# Nanobody variants against ClpS

How does a binder grip a surface that mixes small hydrophobic side chains with lysines and polar backbone groups? It has to cover the nonpolar parts without stranding polar atoms away from water. That is the problem at this site on ClpS, the ATP-dependent Clp protease adapter protein from Actinomycetota. All structures and effects on binding here are computed, not measured.

Target sequence: MASVKPLRRSSTKSDVASETTVVTQRPWHVVVWNDPVTPMKVVVVVFKKVFGYSNNKCTQLMLSVHHDGRAVVWSGQRERAESYCVKLQVAGLQSTVEQDS

Starting nanobody: EVQLVESGGGLVQPGGSLRLSCAASGFSISTVFMSWVRQAPGKGLEWIGRISKSGSLAYNPSLQSLVTISRDNSKNTLYLQMNSLRAEDTATYYCARVLFIDEQYDSYWGQGTTVTVSS

Co-folded model of the target and the binder:
């Protein structure tokens, strides 16, 4: 038994321990695309609400969206990525999911 | 009290059409963003599109040719027209209100209505 507690499953950070390893090898990415009509402040607020990141991280991501045209705002397992993508889209942002090959 | 009640779901044959309704109470749909979202059995959520306060529309590009969002402010009701339905359009369809006040974001979702596309 590794340091991960048992009881199965793909649970906290552990199971998906497997989770950690698999996800980092072939993660799904949540991407936000630049939208010239959405104010930068709204983008930061949405990122903070959806992901719970710090203000600094949300601002960095928003600036990447604005300057680079897109940013990867979250990476991990498919179901969570799809859920985040929908939350961003409902909030009015242009968002997609994609997977590394 | 804020409520969103979706209706109009049911069984429909492939190639058919269906119009879903989302009746809102406790707020005016003309003052907020409204979205349609769906979830197929055993699958994740999929965003369909939204209508802004001013009536501007945005759609999921993969669904844009199959759906039309509209609203009737006098009935405080949002609509989703779906055409050329396929088996993969079988899902529970939700409407959601999105609100920004003082740089705060919040969303409220209805209970959903189920559409089954089957021969």
């Amino acid at each position: 038994m590794a340091s991960v507690k048992p009881l199965r499953r793909s649970s906290t950070k552990s199971d998906v321990a497997s989770e950690t390893t698999v996800v980092t090898q072939r993660p799904w990415h949540v991407v936000v695309w630049n939208d010239p009509v959405t104010p930068m402040k709204v983008v930061v607020v949405v990122f903070k609400k959806v992901f719970g990141y710090s203000n600094n991280k949300c601002t960095q991501l928003m600036l990447s969206v604005h300057h680079d045209g897109r940013a990867v705002v979250w990476s991990g397992q498919r179901e969570r990525a799809e859920s985040y993508c929908v939350k961003l889209q409902v909030a009015g942002l242009q968002s997609t999911v994609e997977q590394d090959s | 009290e804020v409520q969103l009640v979706e209706s109009g779901g049911g069984l429909v044959q492939p190639g058919g059409s269906l119009r879903l309704s989302c009746a809102a109470s406790g707020f005016s749909i003309s003052t907020v963003f409204m979205s349609w979202v769906r979830q197929a059995p055993g699958k994740g959520l999929e965003w369909i599109g939204r209508i802004s306060k001013s009536g501007s529309l945005a759609y999921n590009p993969s669904l844009q040719s199959l759906v039309t969002i509209s609203r009737d402010n006098s009935k405080n009701t949002l609509y989703l027209q779906m055409n050329s339905l396929r088996a993969e359009d079988t899902a529970t369809y939700y409407c959601a209100r999105v609100l920004f006040i003082d740089e705060q974001y919040d969303s409220y979702w209805g209970q959903g209505t189920t559409v089954t596309v089957s021969s």

Numbering is sequential along each chain and follows no antibody scheme. The target site spans helical stretches at Val42 to Val50 and Val86 to Ala91, and a loop from Gly92 to Gln94. Each variant is made from, and compared with, the parent sequence, meaning the best design so far.

## S35K

What happens when lysine replaces Ser35 in the binder's CDR1?

Result: Predicted affinity is far lower, so serine stays. Ser35 only grazes target Val90, and the lysine variant cannot be placed reliably. A long, charged side chain probably fits poorly beside that valine.

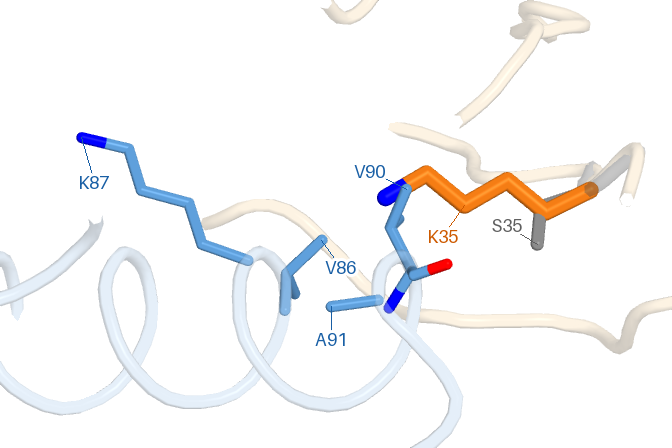
S35K overlaid on the parent pose, with the old side chain gray, the new one orange, and target Val86, Lys87, Val90 and Ala91 blue. Throughout, dashed lines are the polar contacts of just the one model drawn; a bond that most other predictions lack is treated as absent in the text.

## E103G

How does glycine compare with Glu103 in CDR3?

Result: Predicted affinity is about the same, and the parent sequence stands. Glu103 forms a salt bridge with target Lys41, whereas glycine just brushes target Val45 in a shifted pose. Either the bridge contributes little or the shift compensates.

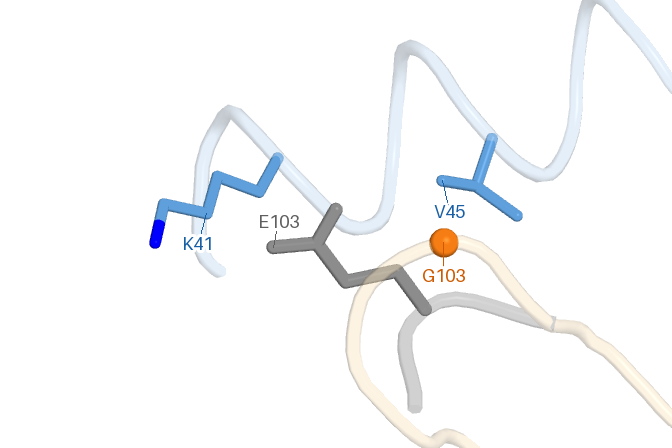
E103G with target Lys41 and Val45.

## Y105S

What follows from exchanging Tyr105 in CDR3 for serine?

Result: The variant heavily underperforms in silico and is dropped. Tyrosine rests against target Lys49 and Ala91, but with serine no dependable pose emerges. Serine keeps a hydroxyl, yet presumably lacks the ring's reach and surface.

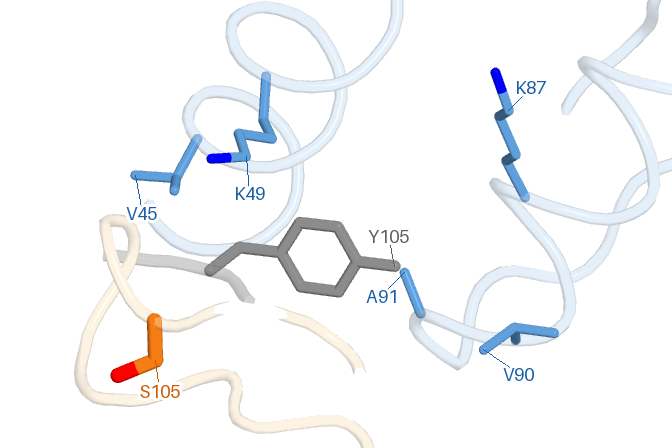
Y105S overlaid on the parent pose, near target Lys49, Val90 and Ala91.

## Y105R

How does arginine fare at the same position?

Result: Predicted affinity is much lower, and tyrosine remains. The modelled complex is too uncertain to assign contacts. Arginine has length, but would put a positive charge beside target Lys49 in place of an aromatic ring.

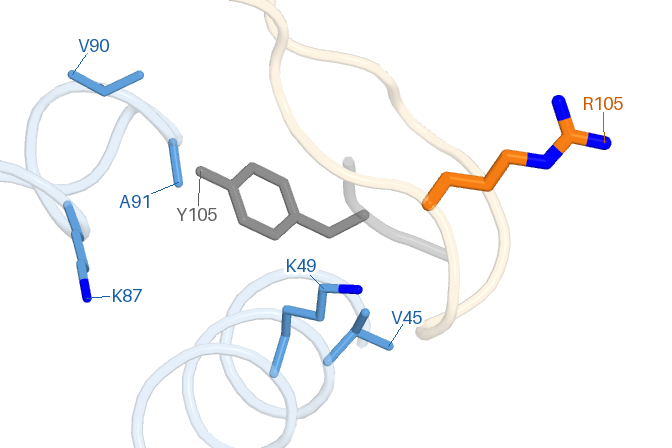
Y105R overlaid on the parent pose, near target Val45, Lys49 and Ala91.

## A96F

What does phenylalanine do in place of Ala96, at the base of CDR3?

Result: It underperforms in silico by a wide margin and is set aside. Alanine lightly touches target Val90, and the variant has no trustworthy pose. There may be no room for a ring here.

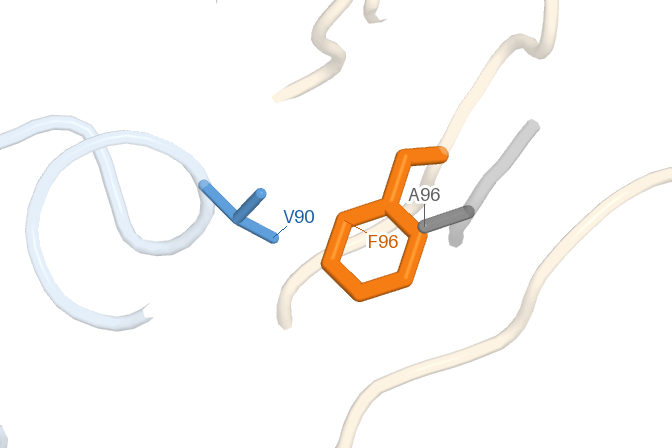
A96F with target Val90.

## Y105P

What if the binder's Tyr105 becomes proline?

Result: Predicted affinity is far lower, so Tyr105 is retained. No reliable pose is found. Proline constrains the backbone, but the likely problem it shares with serine and arginine is lost aromatic packing against target Lys49 and Ala91.

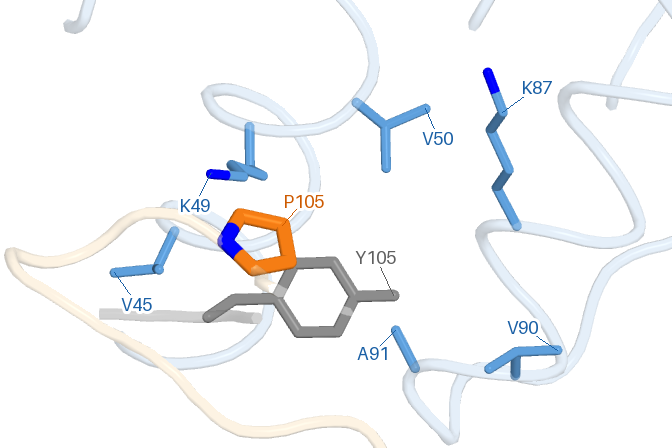
Y105P overlaid on the parent pose, near target Lys49, Val50 and Ala91.

## F33I

What is the effect of replacing Phe33 in CDR1 with isoleucine?

Result: Predicted affinity is higher, and this variant becomes the parent sequence. Phenylalanine has no consistent target contact, while isoleucine skims target Val90 and Ala91. The pose shifts: binder Trp47 gains packing against target Val86, binder Val98 meets target Ala91, and binder Arg50 hydrogen-bonds to the backbone of target Gln89. The benefit seems largely indirect, with a smaller residue letting its neighbours settle.

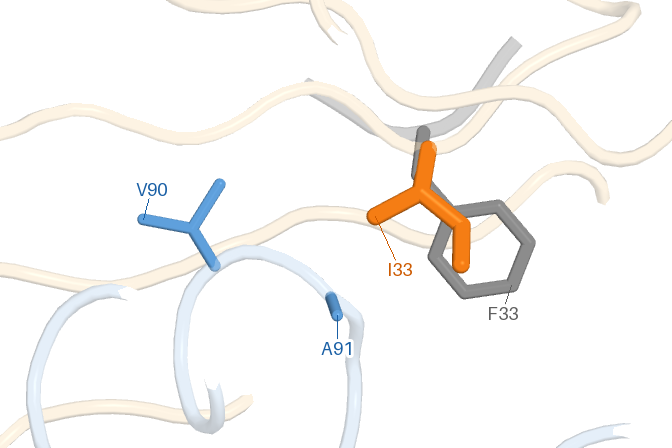
F33I with target Val90 and Ala91.

## I33W

How does tryptophan compare with the new Ile33?

Result: It underperforms in silico, and isoleucine stays. Tryptophan makes fuller contact, lying against target Ala91 and Gly92. However, binder Arg50 loses its packing against Gly92 and its hydrogen bonds to the target backbone at Gln89 and Gly92. The ring apparently displaces interactions worth more than its own.

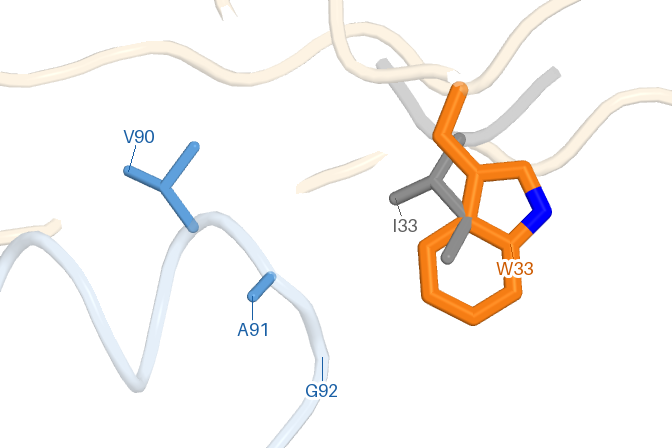
I33W with target Val90, Ala91 and Gly92.

## V98W

What happens with tryptophan in place of Val98 in CDR3?

Result: Predicted affinity is much lower, and the replacement is discarded. Valine sits against target Val90 and Ala91, whereas the variant finds no convincing placement. The bulky indole probably holds the surfaces apart.

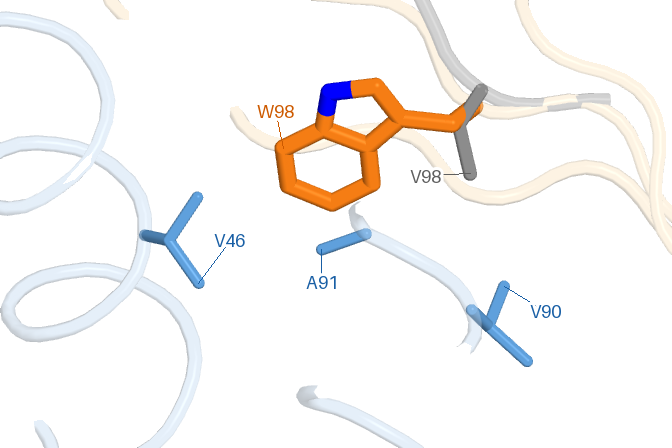
V98W overlaid on the parent pose, near target Val46, Val90 and Ala91.

## R50V

What comes of changing Arg50 in CDR2 to valine?

Result: The variant greatly underperforms in silico, so arginine is kept. Valine still contacts target Gly92, but cannot reproduce arginine's hydrogen bonds to the backbone of target Gln89 and Gly92. A new bond from binder Ser35 to the backbone of target Val90 does not appear to compensate.

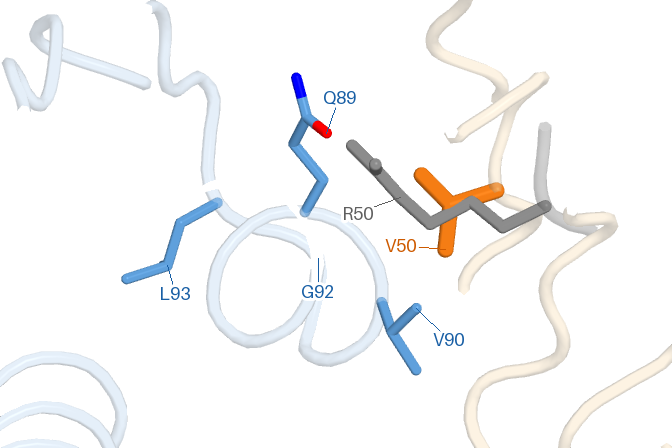
R50V with target Gln89, Val90, Gly92 and Leu93.

## F100R

How does arginine fare in place of Phe100 in CDR3?

Result: Predicted affinity is lower, leaving the parent sequence unchanged. Phenylalanine covers target Val42, Val45 and Val46. Arginine keeps the Val42 contact and hydrogen-bonds to target Thr38 and the Ala91 backbone. These bonds seem a poor trade for burying the hydrophobic patch.

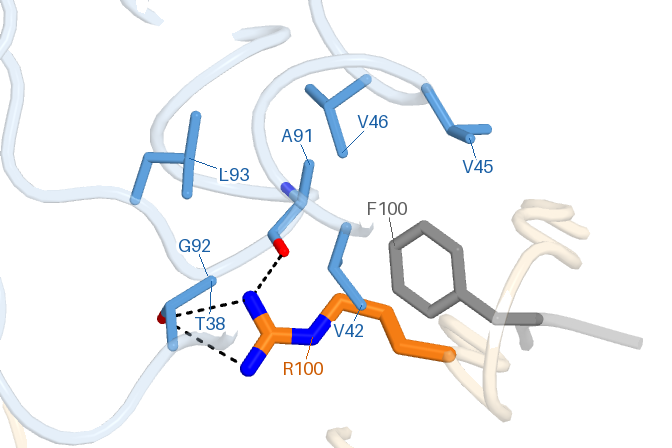
F100R with target Thr38, Val42, Val45, Val46 and Ala91.

## V98T

What if the binder's Val98 becomes threonine?

Result: Predicted affinity is far higher, and V98T joins F33I in the parent sequence. Where valine offers only packing, threonine hydrogen-bonds to the backbone of target Val90 while still contacting Ala91. Binder Arg50 also gains a bond to the side chain of target Gln89. Unlike tryptophan, threonine is close to valine in shape, so it plausibly satisfies a backbone group without crowding.

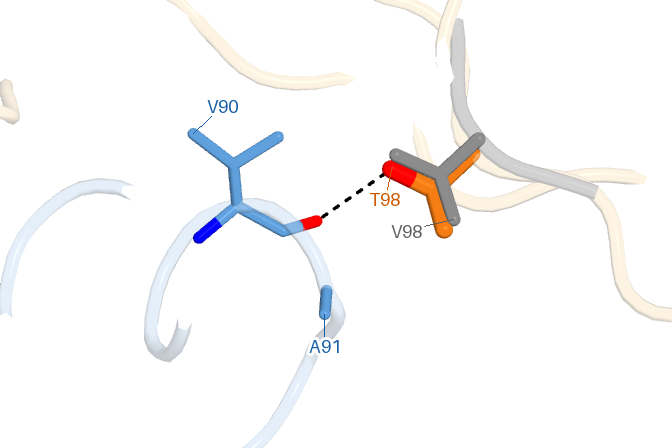
V98T with target Val90 and Ala91.

## E103G on F33I/V98T

What does glycine at binder position 103 do in this background?

Result: It underperforms in silico, and Glu103 stays. Both residues merely brush target Val45, but with glycine, binder Arg50 loses its bond to the target Gln89 side chain. The local contacts do not explain that loss. A replacement that is neutral in one parent sequence can be costly in another.

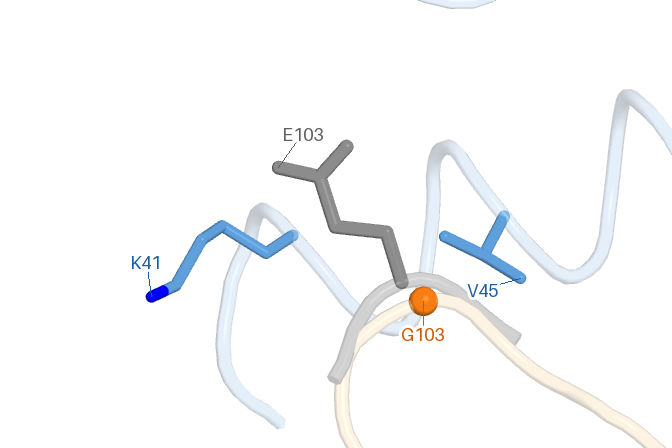
E103G with target Lys41 and Val45.

## Q104T

How does threonine compare with Gln104 in CDR3?

Result: The variant outperforms the parent sequence in silico and is carried forward. Glutamine grazes target Val45, and threonine grazes both Val45 and Lys49. Next door, the backbone of binder Tyr105 gains a hydrogen bond to target Lys49, suggesting that threonine helps position the loop.

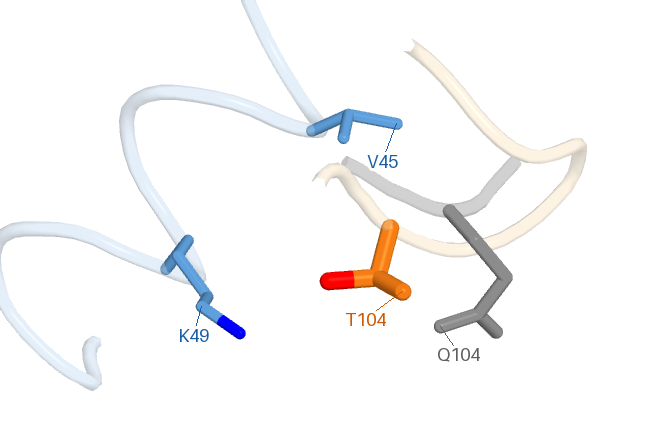
Q104T with target Val45 and Lys49.

## I33V

What is the effect of valine in place of the binder's Ile33?

Result: Predicted affinity is far lower, so isoleucine remains. Of its light contacts with target Val90, Ala91 and Gly92, valine keeps only that with Val90, which hardly explains so large a drop. With phenylalanine and tryptophan also ranking below isoleucine, the position seems to have a narrow size preference.

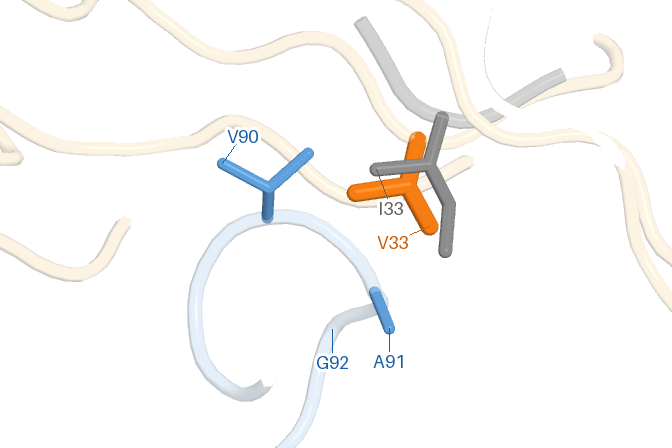
I33V with target Val90, Ala91 and Gly92.

## T104I

What happens when isoleucine replaces the binder's Thr104?

Result: The variant underperforms in silico, and threonine is retained. The light contacts with target Val45 and Lys49 disappear, as does the bond from the binder's Tyr105 backbone to Lys49. Both side chains are beta-branched, so threonine's smaller size or its hydroxyl may be what suits the loop.

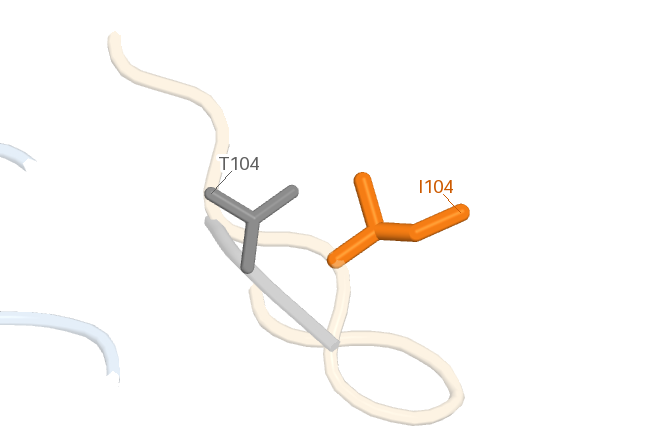
T104I with the parent binder overlaid on the new pose and no target residue close enough to draw.

## The resulting design

The best design overall is F33I/V98T/Q104T, with far higher predicted affinity than the start and a confidently modelled interface.

Final nanobody: EVQLVESGGGLVQPGGSLRLSCAASGFSISTVIMSWVRQAPGKGLEWIGRISKSGSLAYNPSLQSLVTISRDNSKNTLYLQMNSLRAEDTATYYCARTLFIDETYDSYWGQGTTVTVSS

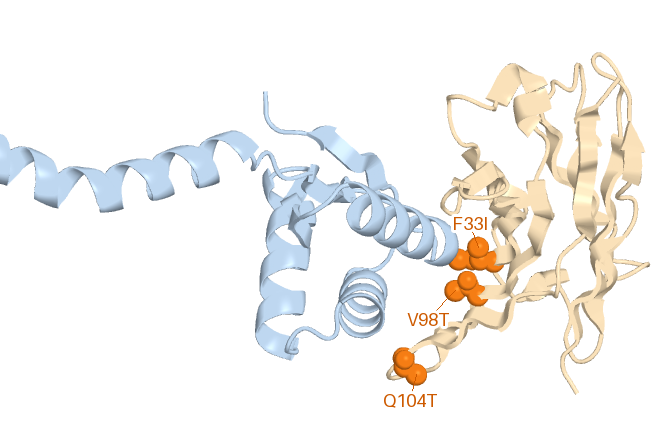
The final complex, with the target pale blue, the binder pale orange and the side chains changed by F33I/V98T/Q104T as orange spheres.

## What does ClpS want from a binder?

The predictions favor hydrophobic cover for the helices. Binder Phe100 lies over target Val42, Val45 and Val46, and binder Tyr105 over target Val46, Lys49 and Ala91. In the framework, which these variants leave untested, Val37, Leu45 and Trp47 meet target Val86, while Trp109 meets target Val90.

They also favor hydrogen-bond donors where the target helix gives way to loop. Binder Arg50 reaches the backbone of target Gln89, Gly92 and Leu93, as well as the Gln89 side chain, and the compact binder Thr98 bonds to the backbone of target Val90. Isoleucine at binder position 33 and threonine at 104 appear to support their neighbours' contacts.

On the binder, the predictions argue against lysine at 35, large rings at 96 or 98, valine or bulky aromatics at 33, isoleucine at 104 and, with F33I/V98T present, glycine at 103. They likewise disfavor giving up Arg50 or the aromatic rings at 100 and 105.